# Mutating an antibody Fv against a DUF6966 domain-containing protein

Target, a DUF6966 domain-containing protein from Actinomycetes: MKPEDVRDDVARLAELLGEAVTLLERYGETRWASLLSASKRELLAGDAHGLLRLQNAFGGMGSLNDLLIMEANGHPVQRDDERNVNERLTALRSEISQLARKPSFDA

Starting Fv, numbered sequentially along each chain: VH: QVQLQQSGAELMKPGASVKISCKSTGYKIIYYIMEWIKQRPGHGLEWIGEILPYRDKTNYNEKFKGKATFTADTSSNTAYMQLSSLTFEDSAVYYCARNAQPGSRSAMDYWGQGTSVTVSS VL: DIVMTQSPSSLSASLGGRVTITCKASQDIFDNVGWYQHRPGKGPRLLIHYGGTLAPGIPSRFSGGGSGRDYSFNISNLEPEDIATYYCLQYSSGSTFGGGTKLEIK

Here is the predicted structure of the unmutated complex.
């Protein structure tokens, strides 16, 4: 595995995590936002704990993969915006999950 | 205002099945993980598993696969646990409890009052 | 598959005193720890979640701490109502209760 491939993957993952943190903070998911922000800082510092934290966030029932942003769930979102917000969240977490599982990180 | 009301005590024979209900008020169960917990007399709390209705997902402690089955009826706001092939080891108090955060695994903030199941010949 | 090893299994303390209960997880659980009180004849009650955050209505004489795999729970200024069994819970992957700590107050 080439060093620049890992660096590119880390940079892309950090960018996606930043976008996810912004979305989560806007819609009141402060716990998830804090977790992803910590993961982003650790990844950029070369701390392996950052990737482990992120992989745990996508594992199992009630993980980030199960989250829906909905007024009915107490999020500060208007019902007309729910579809758009959740489509964006789904796109972000799909790419984050794919990158977090790449073999380039299995060093 | 959040309340979980469980069905009443059950006296059962070995080999039978029992279905425990957990009716919620003050919130909608469809958006929350519901947990099921066992406590045998003189023993600690033991996690059985959980259900998330809006994802149609269940997750069972390996010990209870084949023993416990979770369902939910969102129209009546009621969760259910069925225990099959009852033995004396299934004599316990069973609790339902909801997670604090909708859609997310979290600590259990509201608990049902418990349902006593006694298996006796 | 995460094991929670809770210590001690029982303890005795004086009114007004302080006790410490620990839980060790078999792997990093990223502060996904809750602490519960189970008094005789009552349902379990959440005291602490996320490792150290007090649940609503819980007095600050209850506290939690730790990180990684090692977590602690403290009760200060013990009151008669604190006679109970206390449990840790991990909710990082599935859920697992610790074995419990039976607290007696003399």
């Amino acid at each position: 595995m080439k060093p620049e491939d890992v660096r590119d993957d880390v940079a892309r993952l950090a960018e996606l995590l930043g976008e996810a943190v912004t979305l989560l903070e806007r819609y009141g998911e402060t716990r998830w936002a804090s977790l992803l922000s910590a993961s982003k800082r650790e990844l950029l510092a070369g701390d392996a704990h950052g990737l482990l934290r992120l992989q745990n966030a996508f594992g199992g029932m009630g993980s980030l993969n199960d989250l829906l942003i909905m007024e009915a769930n107490g999020h500060p979102v208007q019902r007309d915006d729910e579809r758009n917000v959740n489509e964006r969240l789904t796109a972000l977490r799909s790419e984050i999950s794919q990158l977090a599982r790449k073999p380039s990180f299995d060093a | 205002q959040v309340q979980l009301q469980q069905s009443g005590a059950e006296l059962m024979k070995p080999g039978a099945s029992v279905k425990i209900s957990c009716k919620s008020t003050g919130y909608k169960i469809i958006y929350y993980i519901m947990e099921w917990i066992k406590q045998r007399p003189g023993h600690g709390l033991e996690w059985i598993g959980e259900i998330l209705p809006y994802r149609d997902k269940t997750n069972y402690n390996e010990k209870f696969k084949g023993k416990a089955t979770f369902t939910a009826d969102t129209s009546s706001n009621t969760a259910y646990m069925q225990l099959s092939s009852l033995t004396f080891e299934d004599s316990a108090v069973y609790y339902c409890a909801r997670n604090a955060q909708p859609g997310s695994r979290s600590a259990m903030d509201y608990w049902g009052q418990g349902t006593s199941v006694t298996v006796s010949s | 598959d995460i094991v929670m090893t809770q210590s001690p299994s029982s303890l005795s303390a004086s009114l007004g005193g302080r006790v410490t209960i620990t839980c060790k997880a078999s792997q990093d659980i990223f502060d996904n720890v809750g602490w519960y009180q189970h008094r005789p004849g009552k349902g379990p009650r959440l005291l602490i979640h996320y490792g150290g955050t007090l649940a609503p209505g819980i007095p600050s004489r209850f506290s939690g701490g730790g990180s990684g795999r090692d977590y602690s729970f403290n009760i200060s200024n013990l009151e008669p109502e604190d006679i109970a069994t206390y449990y840790c819970l991990q909710y990082s992957s599935g859920s697992t209760f610790g074995g419990g700590t039976k607290l007696e107050i003399k």

All structures and effects described here were computed, with each outcome resting on a model's assessment of the interface rather than on a measurement.

## Trial 1: heavy L52T

Heavy L52, in CDR-H2, lay against target M61 and D66. With threonine there, predicted binding was much weaker than for the starting design. The variant had no reliable placement on the target, perhaps because a short, polar side chain covered methionine poorly.

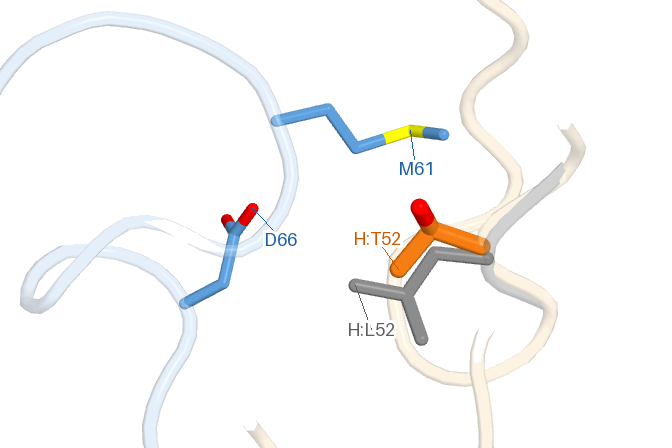
Heavy L52T overlaid on the earlier pose near target M61 and D66, with the old side chain gray, the new one orange and target residues blue. Dashes in these pictures mark polar contacts in a single prediction; the discussion ignores those that don't recur across predictions.

## Trial 2: heavy Y54L

Heavy Y54 hydrogen-bonded to the backbone of target D66 and rested against target L68. Leucine left predicted binding about the same and was not kept. It preserved the L68 contact without the hydrogen bond, suggesting that nonpolar contact was sufficient here.

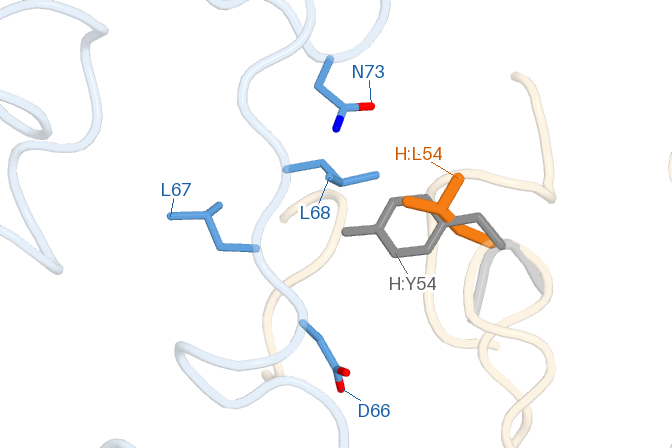
Heavy Y54L with target D66, L67, L68 and N73.

## Trial 3: heavy Y31A

In CDR-H1, heavy Y31 touched target M70, A72 and N73. Predicted binding was essentially unchanged with alanine, and tyrosine stayed. Alanine reached only N73, so the ring's other contacts apparently contributed little.

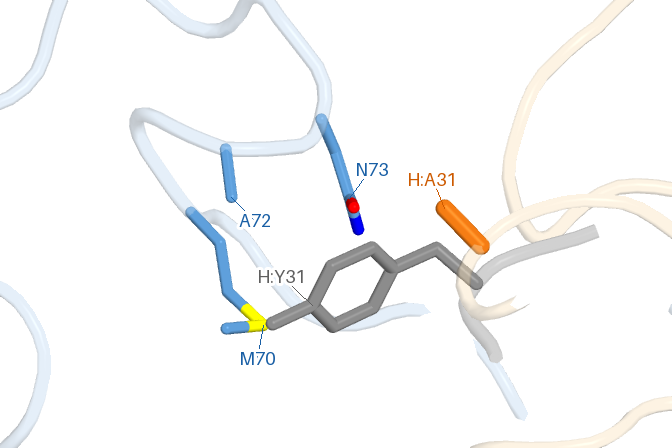
Heavy Y31A with target M70, A72 and N73.

## Trial 4: light D31W

Light D31, in CDR-L1, only grazed target R31. The tryptophan variant was predicted to bind far more weakly, and its position was uncertain. The bulky ring may have crowded the site or removed a useful negative charge near the arginine.

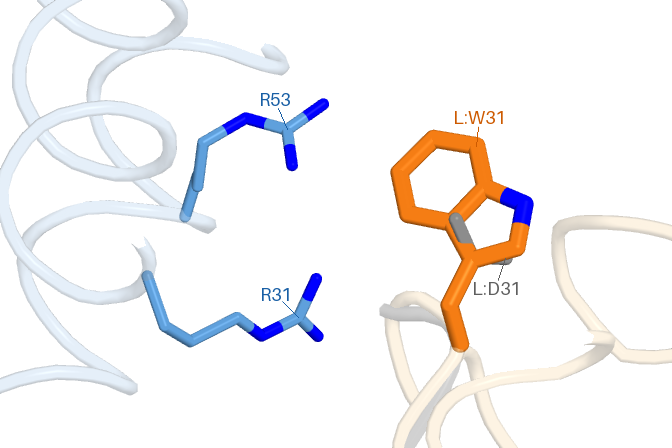
Light D31W overlaid on the earlier pose near target R31 and R53.

## Trial 5: light F30V

Light F30 sat against target L52, R53 and N56, all helical residues. Valine made predicted binding much weaker. No dependable complex emerged, plausibly because valine could not span the surface that the ring had covered.

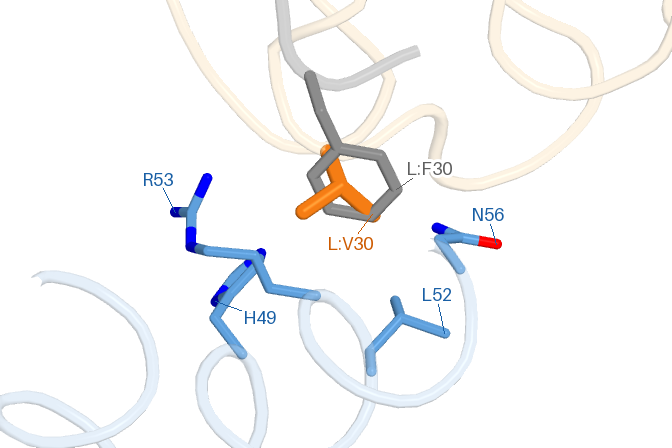
Light F30V with target H49, L52, R53 and N56.

## Trial 6: light T53D

Light T53, in CDR-L2, made no consistent contact with the target. With aspartate, the Fv was predicted to bind more tightly and became the running best. The new carboxylate formed a salt bridge with target R31, the likely source of the gain.

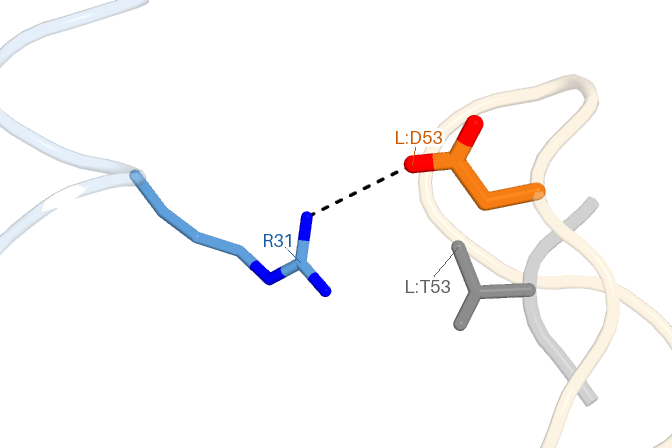
Light T53D with target R31.

## Trial 7: heavy L52Q and S104P

Heavy L52 contacted target M61, while heavy S104, in CDR-H3, lay against target W32 and hydrogen-bonded to it. Predicted binding was far weaker for the double mutant, which could not be placed reliably. Glutamine, like threonine earlier, made position 52 polar, while proline removed a hydroxyl and constrained the loop. Either could have been responsible.

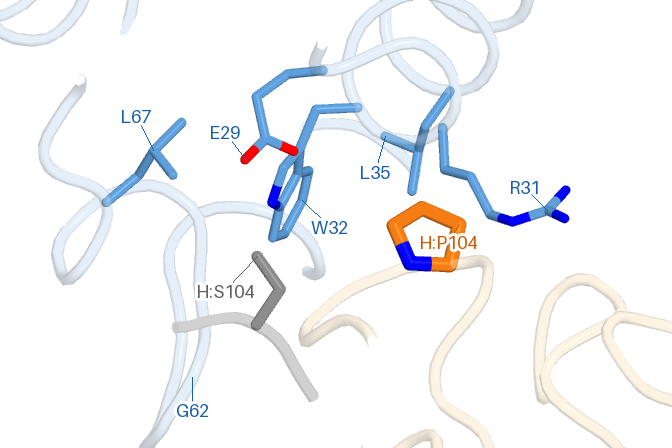
Heavy S104P overlaid on the earlier pose near target E29, R31, W32, L35, G62 and L67.

## Trial 8: heavy R55N and K57V

Heavy R55 and K57 both formed salt bridges with target D66. R55 also hydrogen-bonded to that residue's backbone and touched target L68, while K57 touched target M61. The variant was predicted to bind much more weakly, with no trustworthy pose. Removing both positive charges probably left D66 poorly complemented.

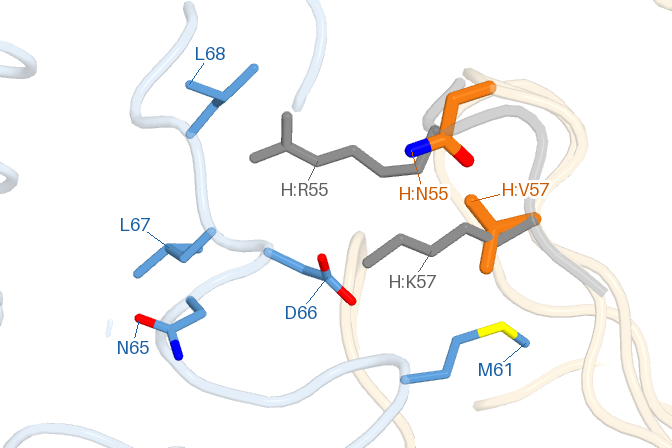
Heavy R55N and K57V overlaid on the earlier pose near target M61, N65, D66, L67 and L68.

## Trial 9: light N32T and D53R

Light N32 brushed target N56, and light D53 paired with target R31. Together, the mutations made predicted binding far weaker and left the complex poorly defined. An arginine facing R31 would turn attraction into repulsion, although N32T may also have contributed.

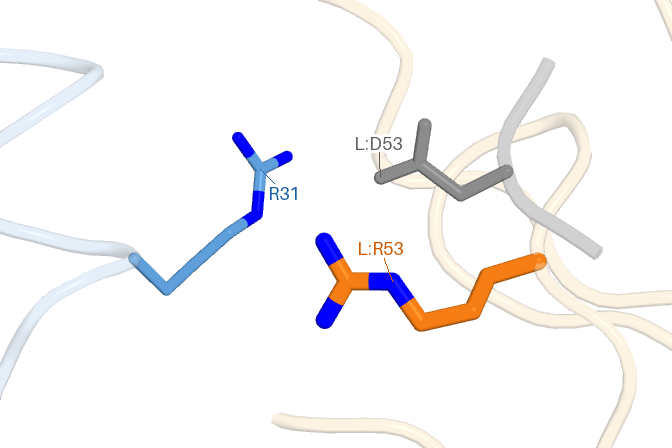
Light D53R with target R31.

## Trial 10: heavy R55N

This trial changed only heavy R55, which engaged target D66 and L68. Predicted binding was again much weaker, with no convincing placement. Even with heavy K57 present, the shorter, neutral asparagine apparently could not replace the arginine's reach and charge.

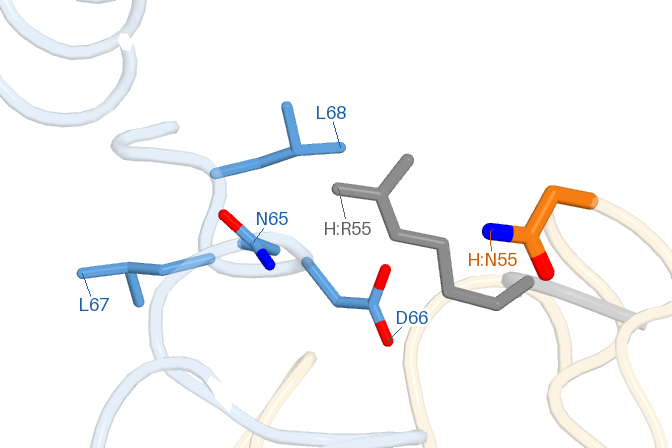
Heavy R55N with target N65, D66, L67 and L68.

## Trial 11: heavy I33N and T58Y

Heavy I33 rested on target M61, which heavy T58 only skimmed. This pair was predicted to bind far more weakly and gave no reliable pose. Lost hydrophobic cover at position 33 or added bulk at 58 could explain the result, but neither mutation was tested alone.

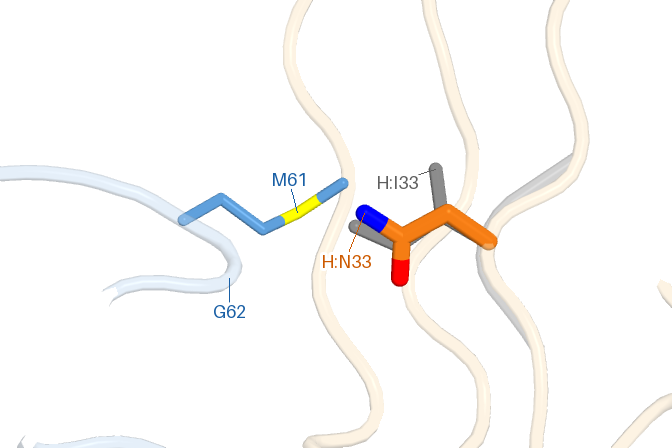
Heavy I33N overlaid on the earlier pose near target M61 and G62.

## Trial 12: heavy K57G

Heavy K57 touched target M61 and formed a salt bridge with target D66. Glycine gave weaker predicted binding than the running best. The salt bridge vanished, contact with M61 became marginal, and heavy R55 lost its hydrogen bond to the D66 backbone. Lysine probably supplied charge and helped to steady the loop.

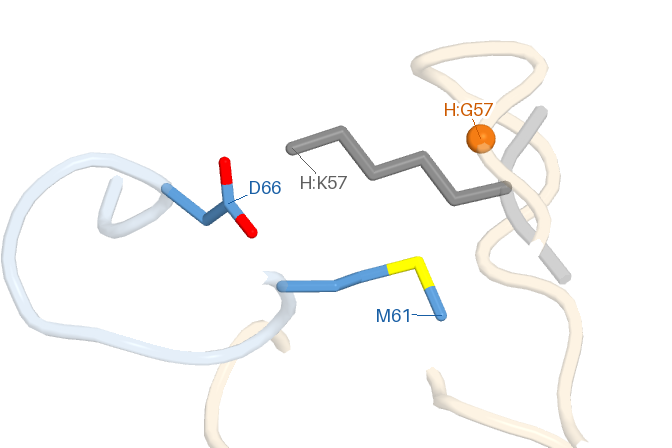
Heavy K57G with target M61 and D66.

## Trial 13: heavy Q101R

Heavy Q101, in CDR-H3, made only glancing contact with target R31. The arginine variant was predicted to bind much more tightly and became the running best.

R101 formed a salt bridge with target E29, which probably drove the gain. Other contacts shifted too. Heavy R105 exchanged its hydrogen bond to the target M61 backbone for bonds to the backbones of target N56 and G59. Heavy Y31 traded target A72 for L68, and heavy R55 lost its bond to the target D66 backbone.

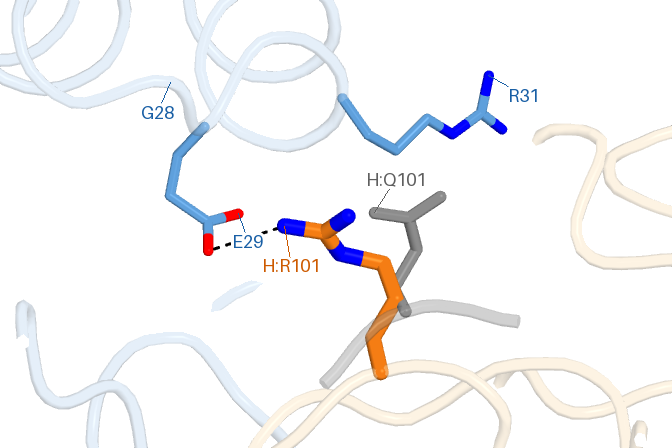
Heavy Q101R with target G28, E29 and R31.

## Trial 14: heavy G103T and light S92N

Heavy G103 lightly touched target G62, S63, D66 and L67, while light S92, in CDR-L3, hydrogen-bonded to target N56. Predicted binding was stronger, and both mutations entered the running best.

Light N92 kept the hydrogen bond, and heavy T103 grazed target G62, D66, L67, L68 and N73. Heavy R105 regained its bond to the target M61 backbone, although heavy R101 now lay near the like-charged target R31. These contacts did not clearly explain the gain, and neither mutation could be credited alone.

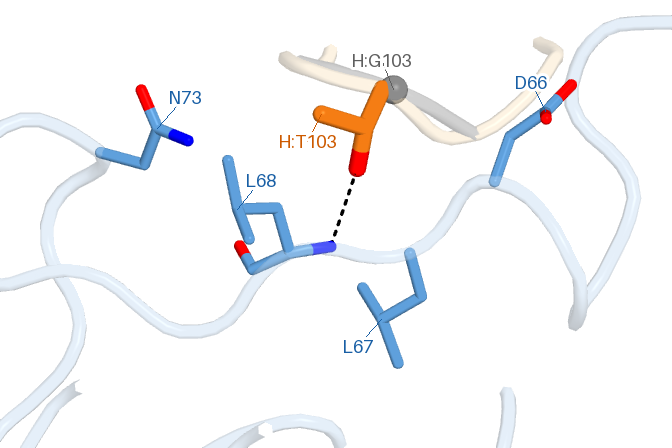
Heavy G103T with target D66, L67, L68 and N73.

## Trial 15: heavy R55K

Heavy R55 now hydrogen-bonded to the target N65 backbone and paired with target D66, close to the positive target R93. With lysine, predicted binding was about the same, so arginine stayed. Lysine kept both interactions and avoided R93, while heavy R105 lost its bond to the target M61 backbone. Given the asparagine result, a long, positive side chain seemed to be what mattered.

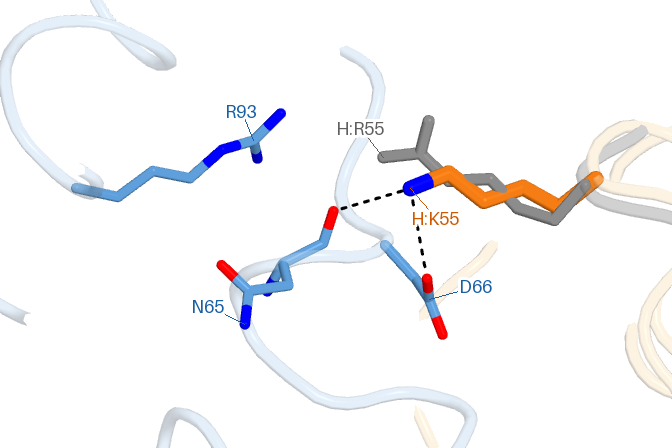
Heavy R55K with target N65, D66 and R93.

## Trial 16: heavy Y31H and light Y50R

Heavy Y31 contacted target L68, M70 and N73, and light Y50 lay against target R31. The double mutant was predicted to bind more weakly. Heavy H31 kept those contacts and added a hydrogen bond to N73, while light R50 placed a positive charge against R31. Since heavy position 31 had tolerated alanine, repulsion was the likelier cause, though it was not isolated.

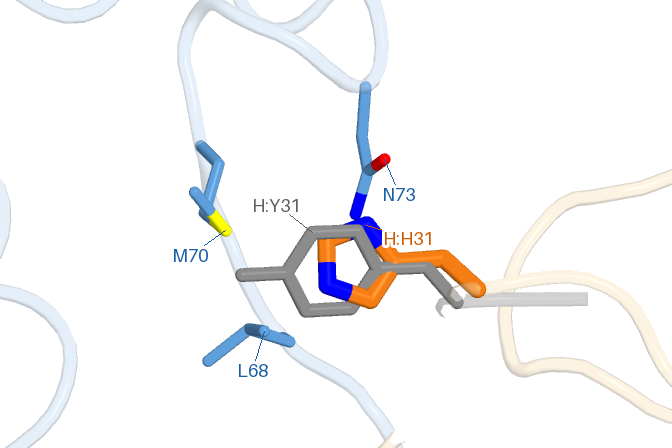
Heavy Y31H with target L68, M70 and N73.

## Trial 17: heavy T58I

Heavy T58 had only marginal contact with target M61. Isoleucine made no appreciable difference to predicted binding and was not kept. It remained just as peripheral, which may explain why its greater hydrophobicity did not help. Heavy R105 again lost its bond to the M61 backbone.

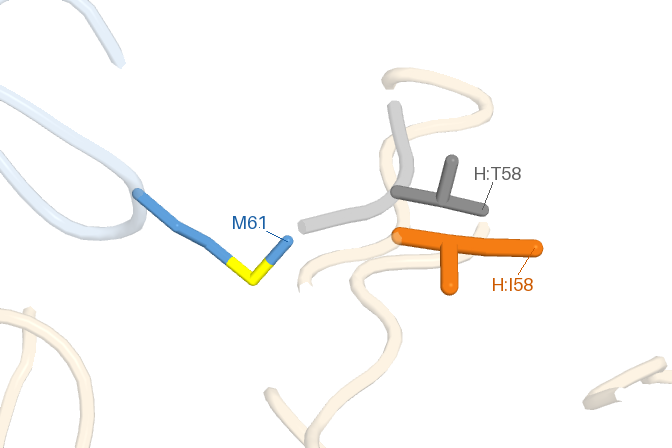
Heavy T58I with target M61.

## The final design

The best design came from trial 14 and carried light T53D and S92N with heavy Q101R and G103T. It was predicted to bind much more tightly than the starting Fv, with a confidently modelled interface.

Final sequence: VH: QVQLQQSGAELMKPGASVKISCKSTGYKIIYYIMEWIKQRPGHGLEWIGEILPYRDKTNYNEKFKGKATFTADTSSNTAYMQLSSLTFEDSAVYYCARNARPTSRSAMDYWGQGTSVTVSS VL: DIVMTQSPSSLSASLGGRVTITCKASQDIFDNVGWYQHRPGKGPRLLIHYGGDLAPGIPSRFSGGGSGRDYSFNISNLEPEDIATYYCLQYNSGSTFGGGTKLEIK

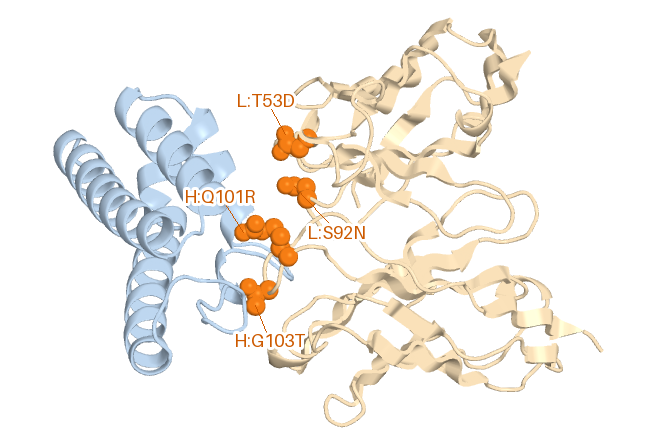
The final complex, with the target pale blue, the Fv pale orange and side chains that differ from the start shown as orange spheres.

## What this target wants from a binder

The predictions favored matched charges: arginine at heavy 101 for target E29, aspartate at light 53 for target R31, and, for target D66, arginine or lysine at heavy 55 with lysine at heavy 57.

They also favored leucine at heavy 52, and probably isoleucine at heavy 33, over target M61, with phenylalanine at light 30 against the helical surface around target R53 and N56. The best design retained hydrogen bonds from heavy S104 to target W32, heavy R105 to the target M61 and G62 backbone, and light D28 and N92 to target H49 and N56, though their individual value was untested. Heavy 31, 54 and 58 each tolerated a substitution.

The predictions argued against polar residues at heavy 52, loss of positive charge around target D66, a small side chain at light 30 and tryptophan at light 31. Less certainly, because the evidence came from paired mutations, they disfavored arginine at light 50 or 53, facing target R31.